Side-chain changes in a nanobody designed against an ABC transporter ATP-binding protein

The target, an ABC transporter ATP-binding protein from Cytophagales (possibly one domain of it), had the sequence: MFRIELHQLGKRFNKEVIFKGLDYEFESGRSYALTGPNGSGKSTLLQIISGFTLPTDGKVKYSYNEREVEAENVFKHLAIATPYMELIEAFTLYELLDFHFKFRVPREGYSIDTVMETAYLSNARNKYVKNFSSGMKQRVKLALAFYSQSEIVLLDEPTTNLDRQGMDWYQEQLLTLGPCLTIIASNQQAEYEKCSNVLSISDYK

The starting nanobody had the sequence: QVQLQESGGGLVQPGGSLRLSCAASGSRPIIEKYGWYRQPPGKQREWVATIVRLPEYEYADSVKGRFAISRDNAKNTVYLQMNDLKPEDTAVYYCNAMLMWYNSWGQGTQVTVSS

The predicted pose of the binder on its target:
């Protein structure tokens, strides 16, 4: 079981304090929303939690089954969807999934075919990703996160470019992440209304 | 951010070889995937090859069997060995580092294949 502890965490860019004095704990089997206005530091905090960005002050401690995990190894436990990630657009959907699952294990009970079926993308099997709408690309990014085996799921503004049907699908798939440690950076209540816990970044300015 | 610097481009005759290098620098450059892309004259940028941290890789059909991608994690460097070069391989070659939170691109290196 994974635990992430924030101890007096702070981040600054030059003179601008993004947040400070943040004490918090995330644990497996729970879902957390990081909330606040755009520019408040939600994505910055997710980047620090993932080990991609160093904090200015304080520290992050990672534990897996009561044993400390070094920050350099946290990426092995993560599944992430962000609006910033790019897909290899020269692949068809099938080729993208086939390549991805050569180095990531599908969640138990999933195959490439069932991933496409569950994400409502089977009709795009042989379509090149470069020809996907922005909504289809976002759905693929979420599917890679939802259907890859991981202990931690990090979602940054996950419903960007989704229509209502895509939003409903997203909310249904969130419920399937029960044993995971799930953290969602969002300023839209519909993206996080099912989270068990809310952390407002504004409280740590 | 991760900074990328390509090297190894140049002029080569058809059938020749070149080896491109791309060195990554910056704080905490934990890079999951490197890619090579190219932009032929008057065309859009196109994908050439990708390599993942565990040595999984894939190539565009047009370069399979001729190009080989590799990475040296200790040096934070990715390579593209290009053999049996053809005039249609003429392009600016760009290195890309794919991190989940952002992507970084190099400035590009020119490869020209002509007699």
């Amino acid at each position: 079981m994974f635990r992430i502890e924030l101890h007096q965490l702070g981040k600054r860019f030059n003179k601008e304090v993004i947040f400070k004095g943040l004490d918090y704990e995330f644990e497996s089997g729970r879902s957390y929303a990081l909330t606040g206005p755009n520019g408040s530091g939600k994505s910055t905090l997710l980047q620090i939690i993932s080990g991609f960005t160093l904090p200015t002050d304080g520290k992050v401690k990672y534990s897996y089954n009561e044993r400390e995990v070094e920050a350099e190894n946290v990426f092995k436990h993560l599944a992430i969807a962000t609006p910033y990630m790019e897909l290899i657009e020269a692949f068809t959907l099938y080729e993208l999934l086939d390549f991805h699952f050569k180095f990531r294990v599908p969640r138990e009970g999933y195959s490439i075919d069932t991933v496409m079926e569950t994400a409502y993308l089977s009709n795009a099997r042989n379509k090149y990703v470069k020809n996907f709408s922005s909504g289809m690309k976002q759905r693929v990014k979420l599917a890679l996160a939802f259907y890859s085996q991981s202990e931690i799921v990090l979602l940054d503004e996950p419903t960007t470019n989704l229509d209502r049907q895509g939003m409903d699908w997203y909310q249904e798939q969130l419920l399937t992440l029960g044993p995971c440690l799930t953290i969602i950076a969002s300023n839209q209540q519909a993206e996080y209304e099912k989270c068990s816990n809310v952390l407002s970044i504004s409280d740590y300015k | 951010q991760v900074q990328l610097q390509e090297s190894g481009g140049g002029l080569v005759q058809p059938g020749g070889s070149l080896r491109l290098s791309c060195a990554a620098s910056g704080s905490r450059p934990i890079i999951e995937k490197y890619g090579w892309y190219r932009q032929p004259p008057g065309k859009q940028r196109e994908w050439v090859a990708t390599i993942v941290r565990l040595p999984e890789y894939e190539y565009a059909d047009s370069v399979k069997g001729r190009f080989a991608i590799s990475r040296d994690n200790a040096k934070n460097t990715v390579y593209l060995q290009m053999n049996d070069l053809k005039p249609e391989d003429t392009a600016v070659y760009y290195c890309n580092a794919m991190l989940m939170w952002y992507n970084s691109w190099g400035q590009g290196t020119q490869v020209t294949v002509s007699s």

The site was largely hydrophobic. Binder CDR2 and framework Trp47 covered the target's Ile88, Ala90 and Phe91 in a loop, together with Phe99 and Phe103 on a helix, while CDR3 reached toward target Leu46, Phe52, Ile80 and Thr82. Residues are numbered sequentially along each chain, not by an antibody scheme, and every change refers to the binder. However credible they appear, all structures and binding effects described here were computed, not measured.

Round 1 introduced K33L+T50D, and predicted binding was greatly reduced. No reliable binding pose emerged. In the starting design, CDR1 Lys33 only grazed target Phe103, whereas CDR2 Thr50 lay against target Ile88 and Phe99. Burying an aspartate between these nonpolar side chains would be costly, which makes T50D the likelier cause, although it was not tested alone. The starting design remained the current lead.

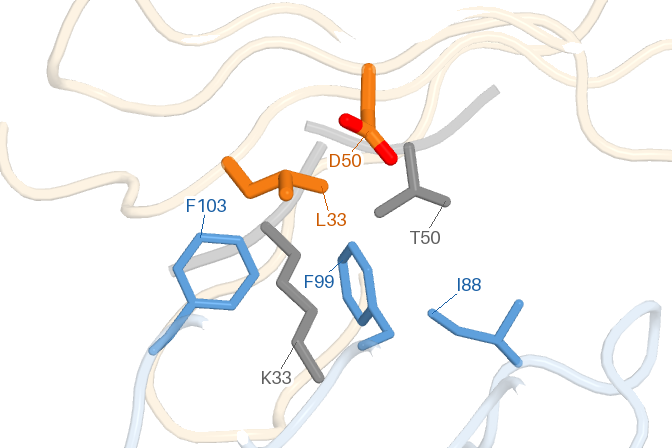
K33L+T50D beside target Ile88, Phe99 and Phe103, with old side chains in gray, new ones in orange and target residues in blue. The close-ups each come from a single predicted structure, whose polar contacts are dashed; the text follows the consensus of the predictions, so the two can differ.

Round 2 made K33Y+E58K, and predicted affinity rose sharply. Where Lys33 had scarcely met the target, Tyr33 contacted target Ile88 and Phe103, as suits an aromatic ring on a hydrophobic surface. In CDR2, Lys58 rested against target Phe91 and Phe99, just as Glu58 had. Its long methylene chain and positive charge may be the better match for aromatic rings, but the gain could not be divided between the changes. Both were carried forward.

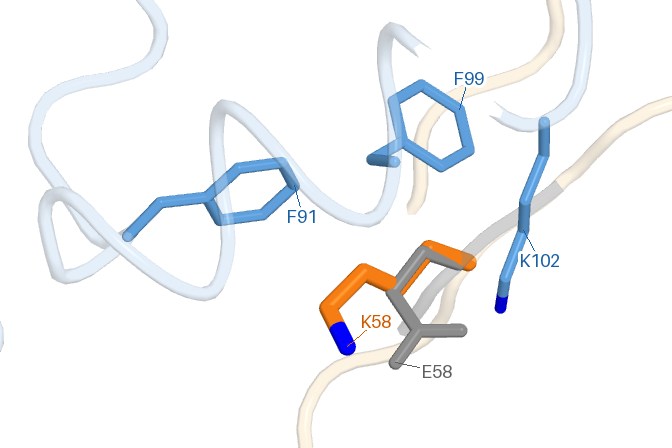
E58K beside target Phe91, Phe99 and Lys102.

With K58V+L99I, round 3 gave a much poorer predicted binder. The shorter Val58 still touched target Phe99 but no longer reached Phe91. In CDR3, Ile99 kept the contact that Leu99 had made with target Phe52, yet neighbouring Met98 and Tyr102 lost hold of target Ile88 and Phe52, respectively. Lost reach at 58 and disturbance of CDR3 by a β-branched residue were both plausible causes. Neither change was kept.

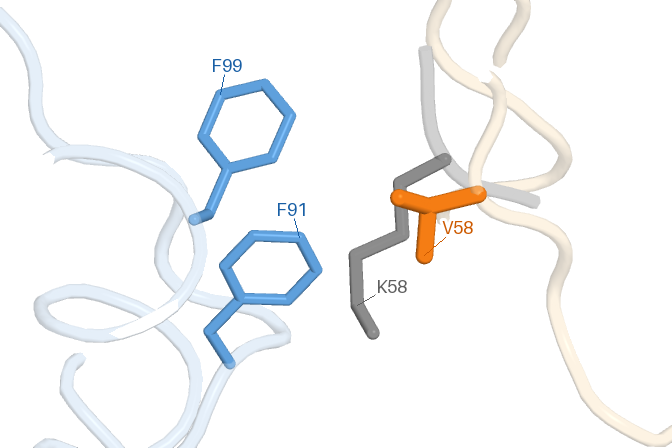
K58V beside target Phe91 and Phe99.

The round 4 variant, I30N+N103H, was predicted to bind worse. CDR1 Ile30 had touched target Gly51 and Phe75, while Asn30 kept Phe75 and hydrogen-bonded to the backbone of target Glu72. In CDR3, His103 bonded to the backbone of target Glu86 in place of the hydrogen bond Asn103 had made with that residue. The pose shifted, bringing some new contacts but separating binder Thr50, Arg53 and Glu56 from target Ile88, Phe75 and Phe103, respectively. The gains apparently failed to offset the loosening of CDR2, and the pair was dropped.

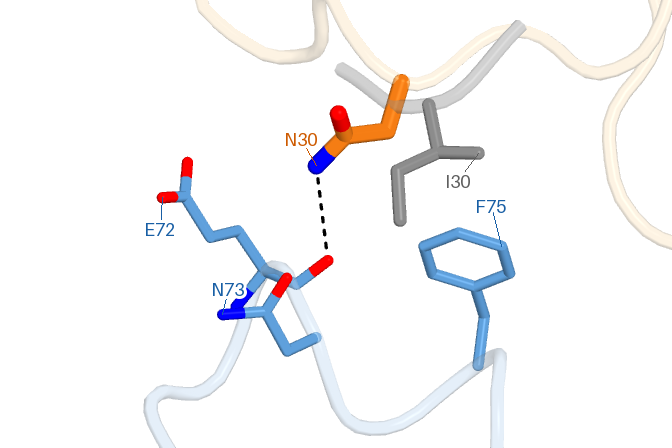
I30N beside target Glu72, Asn73 and Phe75, with the old binder laid onto the new pose.

Round 5 tested Y33I+Y57I, and predicted binding was essentially unchanged. Ile33 retained target Phe103 but lost Ile88, and CDR2 position 57 only brushed target Phe99 with either side chain. In CDR3, Trp101 exchanged its hydrogen bond to target Asp156 for one to Ser50. Position 33 thus seemed able to use an aliphatic hydrophobe as well as a ring. The current lead was retained.

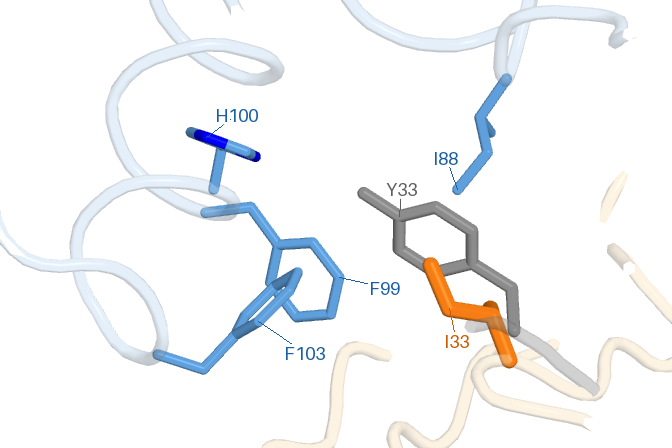
Y33I beside target Ile88, Phe99, His100 and Phe103.

In round 6, E32V+V52P underperformed badly in silico. CDR1 Glu32 had formed a salt bridge with target Arg104, which Val32 replaced with a nonpolar contact to Phe103. CDR2 Pro52 touched target Phe99 and Phe103 as Val52 had, but binder Tyr33 and Glu56 lost Phe103, and Lys58 lost Phe99. The missing charge pair, a proline-induced distortion of CDR2, or both could have been responsible. The variant was discarded.

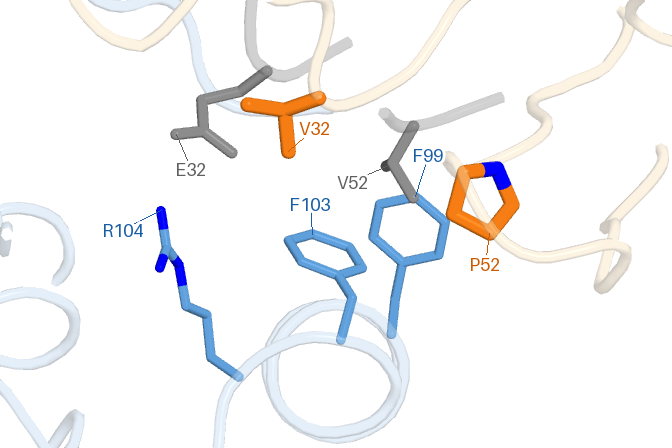
E32V+V52P beside target Phe99, Phe103 and Arg104.

Round 7 introduced M100Y, and predicted binding was improved. Like Met100, this CDR3 tyrosine lay against target Ile80 and Met85, with backbone hydrogen bonds to Thr82 and Met85. The unchanged contacts did not explain the gain, although a broad, rigid ring may fill the space better than flexible methionine. This variant became the current lead.

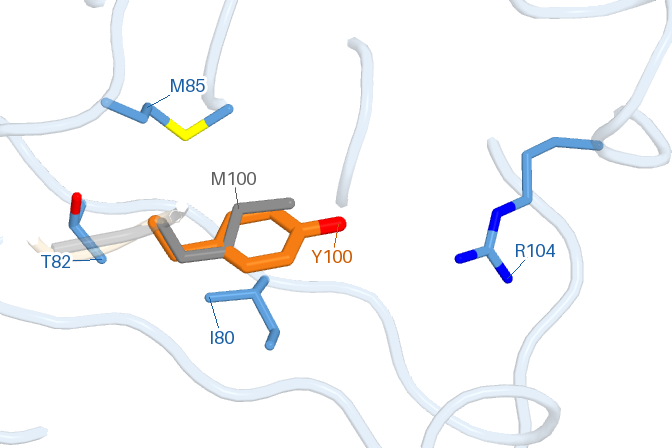
M100Y beside target Ile80, Thr82, Met85 and Arg104.

Round 8 made K58P, and predicted affinity fell steeply. Pro58 still touched target Phe91 and Phe99, and binder Tyr33 gained Phe99 while Glu56 lost Phe103. Such modest differences hardly accounted for the loss. Proline lacks both lysine's charge and a backbone NH, and may have strained this end of CDR2. Lys58 was kept.

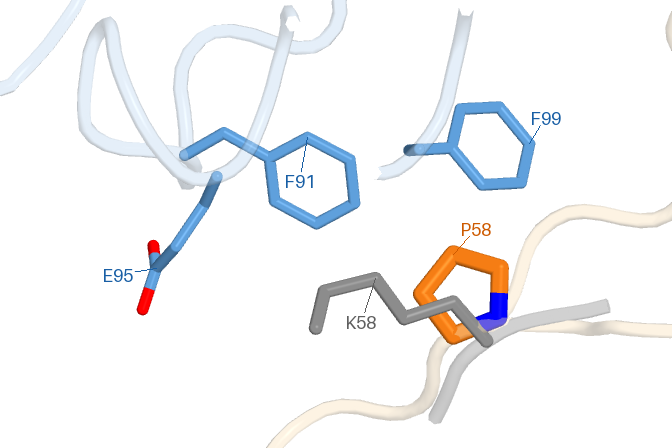
K58P beside target Phe91, Glu95 and Phe99.

For R28K+T50S in round 9, predicted binding was greatly reduced. CDR1 Arg28 had touched target Leu54, but Lys28 found no lasting partner. Ser50, lacking threonine's methyl group, gave up target Ile88 and Phe99 and only skimmed Phe91. The pose shifted, and despite new contacts in CDR1, framework Trp47 lost target Ile88 and Phe91. As in round 1, the result suggested that Thr50 helped seat the binder, again without isolating it. Both changes were rejected.

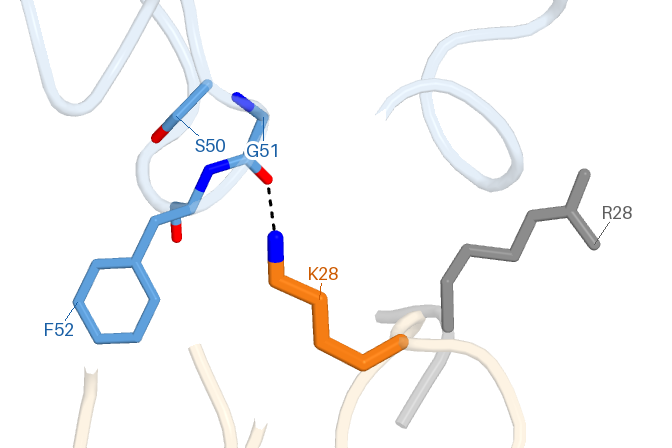
R28K beside target Ser50, Gly51 and Phe52, with the old binder laid onto the new pose.

Round 10 combined I30L+Y100D, and predicted affinity held about level. Ile30 had been touching target Glu72 in the current lead, whereas Leu30 met Phe75. Asp100 lost the side-chain contact with target Met85 but kept Ile80 and both backbone hydrogen bonds, and binder Tyr33 gained target Ile88 and Phe99. Much of the role of position 100 may therefore lie in its backbone, although the other gains could have masked a cost. The current lead stood.

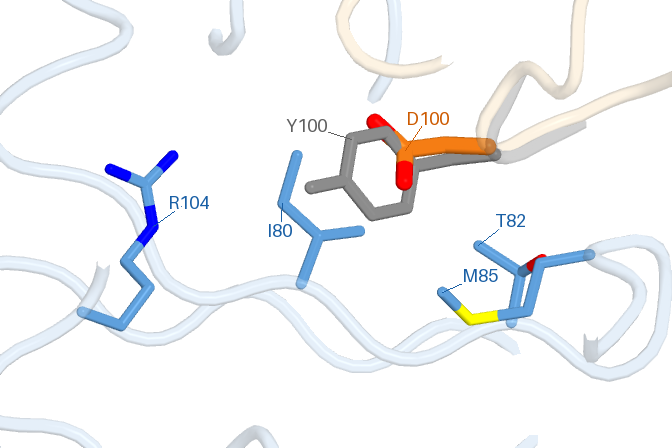
Y100D beside target Ile80, Thr82, Met85 and Arg104.

The round 11 variant, Y57D+Y100L, was a far poorer predicted binder. It could not be placed on the target with confidence, leaving no new contacts to compare. Tyr57 had only brushed target Phe99, while Tyr100 had engaged Ile80, Thr82 and Met85. Since isoleucine had been tolerated at 57, and methionine and aspartate at 100, either a charge at 57 that upset CDR2 or a poor fit of leucine at 100 remained possible. Neither change was adopted.

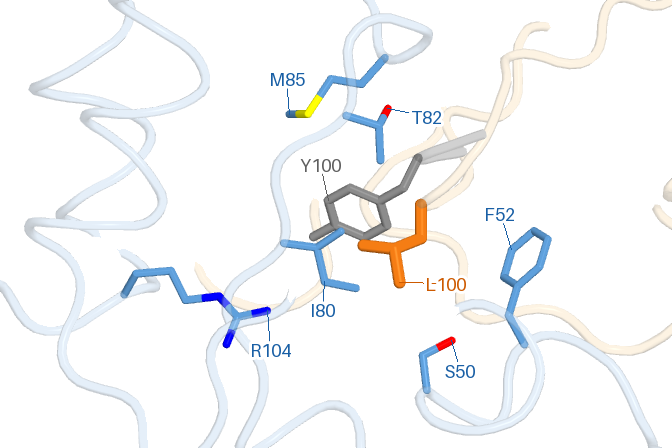
Y100L beside target Phe52, Ile80, Thr82 and Met85, with the variant laid onto the earlier design's pose.

Round 12 tested L54F+N103L, and predicted affinity fell. CDR2 Phe54 added target Lys102 to the Phe103 contact made by Leu54. Binder Leu103 stayed against target Glu86 but could not supply asparagine's side-chain hydrogen bond, and the binder adopted a different pose. Both replacements of Asn103 had now accompanied movement and weaker predicted binding, hinting that its amide helped position CDR3. The pair was set aside.

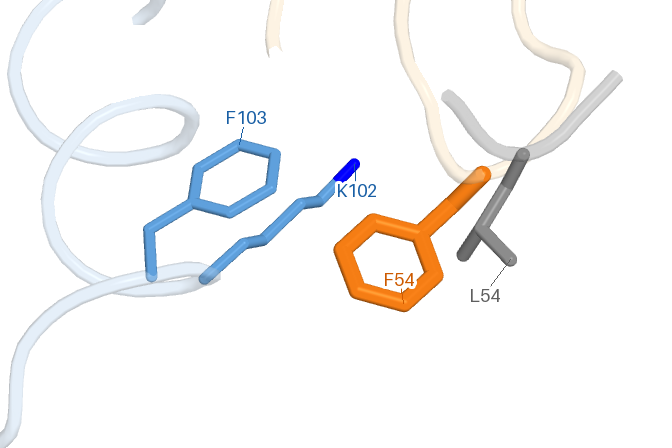
L54F beside target Lys102 and Phe103, with the old binder laid onto the new pose.

In round 13, E32L+W101F was predicted to bind much worse. Leu32 lost the salt bridge to target Arg104 and made no steady contact instead. Trp101 had spanned target Leu46, Gln47, Ile80, Thr82 and Tyr84 and hydrogen-bonded to Asp156. The smaller Phe101, lacking the indole NH, gained target Phe52 but lost Ile80, Tyr84 and that bond, and binder Tyr100 lost its backbone bond to target Met85. Either change could have been costly, and neither was kept.

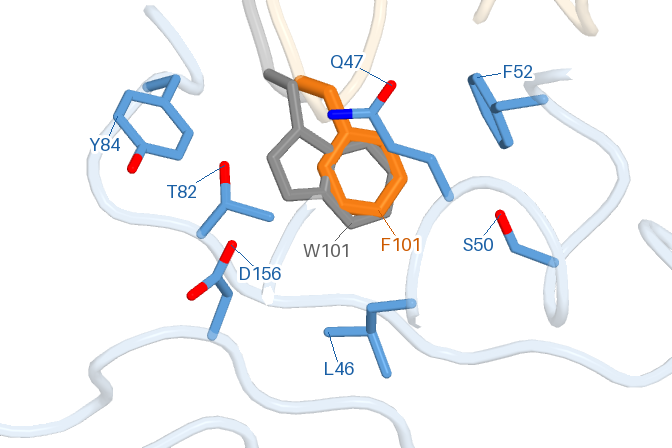
W101F beside target Leu46, Gln47, Phe52, Thr82, Tyr84 and Asp156.

Round 14 introduced M98Q, and predicted binding was about the same. CDR3 Met98 had lain against target Glu86 and Ile88, whereas the more polar Gln98 only grazed Glu86. Those methionine contacts apparently contributed little. The current lead kept Met98.

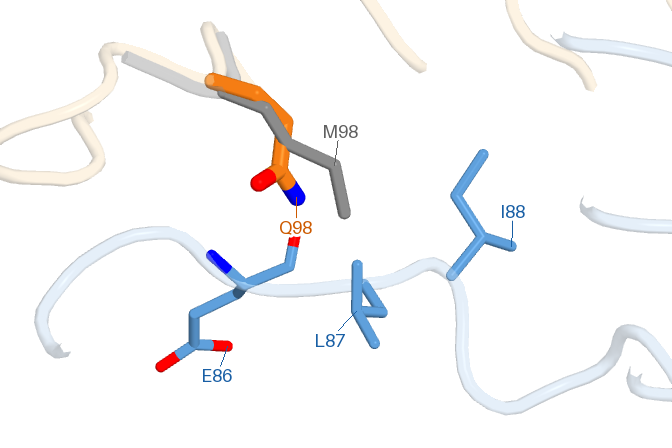
M98Q beside target Glu86, Leu87 and Ile88.

With R28L+E56V, the round 15 variant outperformed the current lead in silico. Leu28 lost arginine's contact with target Leu54 and formed no persistent replacement, so losing that contact was unlikely to explain round 9 by itself. CDR2 Val56 touched target Phe99, Lys102 and Phe103, as Glu56 had, and binder Tyr33 gained Phe99. Valine may suit this aromatic surface by sparing a carboxylate from partial burial, though the credit could not be assigned to one change. Both were carried forward.

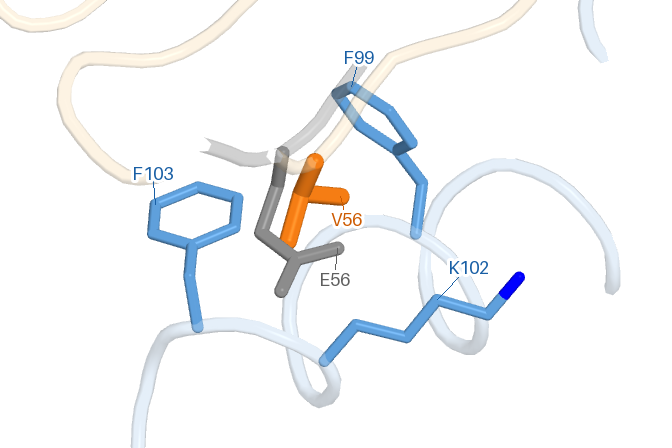
E56V beside target Phe99, Lys102 and Phe103.

Round 16 made V56K, and predicted binding was reduced. Valine had sat closely against target Phe99, Lys102 and Phe103, but Lys56 made only glancing contact with them. A compact nonpolar side chain therefore seemed preferable to a flexible cation, which target Lys102 might also repel. Val56 was retained.

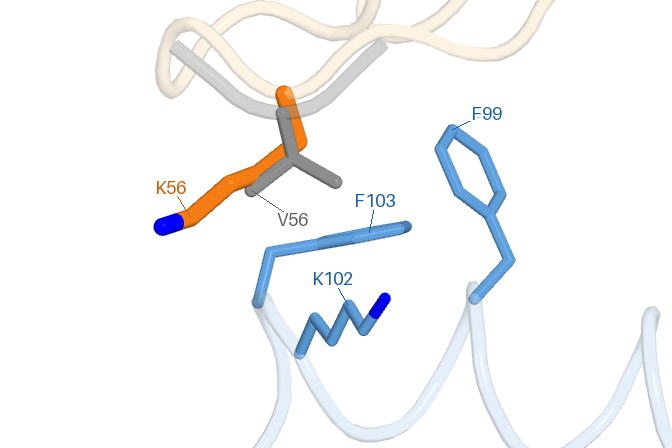
V56K beside target Phe99, Lys102 and Phe103.

The best design overall was that of round 15, carrying R28L+K33Y+E56V+E58K+M100Y. It was predicted to bind far better than the starting nanobody, with a confidently modelled interface. Its sequence was: QVQLQESGGGLVQPGGSLRLSCAASGSLPIIEYYGWYRQPPGKQREWVATIVRLPVYKYADSVKGRFAISRDNAKNTVYLQMNDLKPEDTAVYYCNAMLYWYNSWGQGTQVTVSS

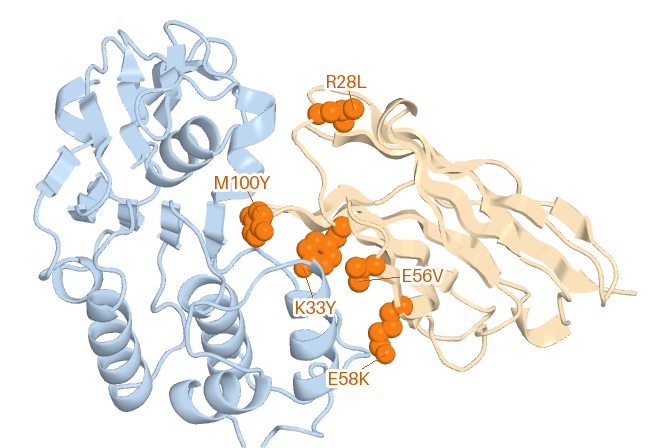
The whole final complex, with the target in pale blue, the binder in pale orange and side chains that differ from the start as orange spheres.

The predictions favored close nonpolar coverage of the target's Ile88, Phe91, Phe99 and Phe103. On the binder, this meant a sizeable hydrophobe such as tyrosine or isoleucine at 33, Trp47, Thr50, and compact valines at 52 and 56. Position 58 favored lysine, which in the final model lay along both target Phe91 and Phe99 and reached Glu95. In CDR3, the predictions favored tyrosine over methionine at 100, with its backbone bonded to target Thr82 and Met85, alongside Trp101 bonded to target Asp156 and Asn103 bonded to target Glu86. Binder position 98 tolerated glutamine.

The clearest changes to avoid were proline at 58 and lysine at 56, each of which lowered predicted affinity on its own. Paired changes also argued, less directly, against replacing Thr50, Trp101 or Asn103, and against proline at 52, valine at 58 or the combination Y57D+Y100L. They likewise favored keeping an acidic residue at 32, although its salt bridge to target Arg104 was not among the final model's contacts.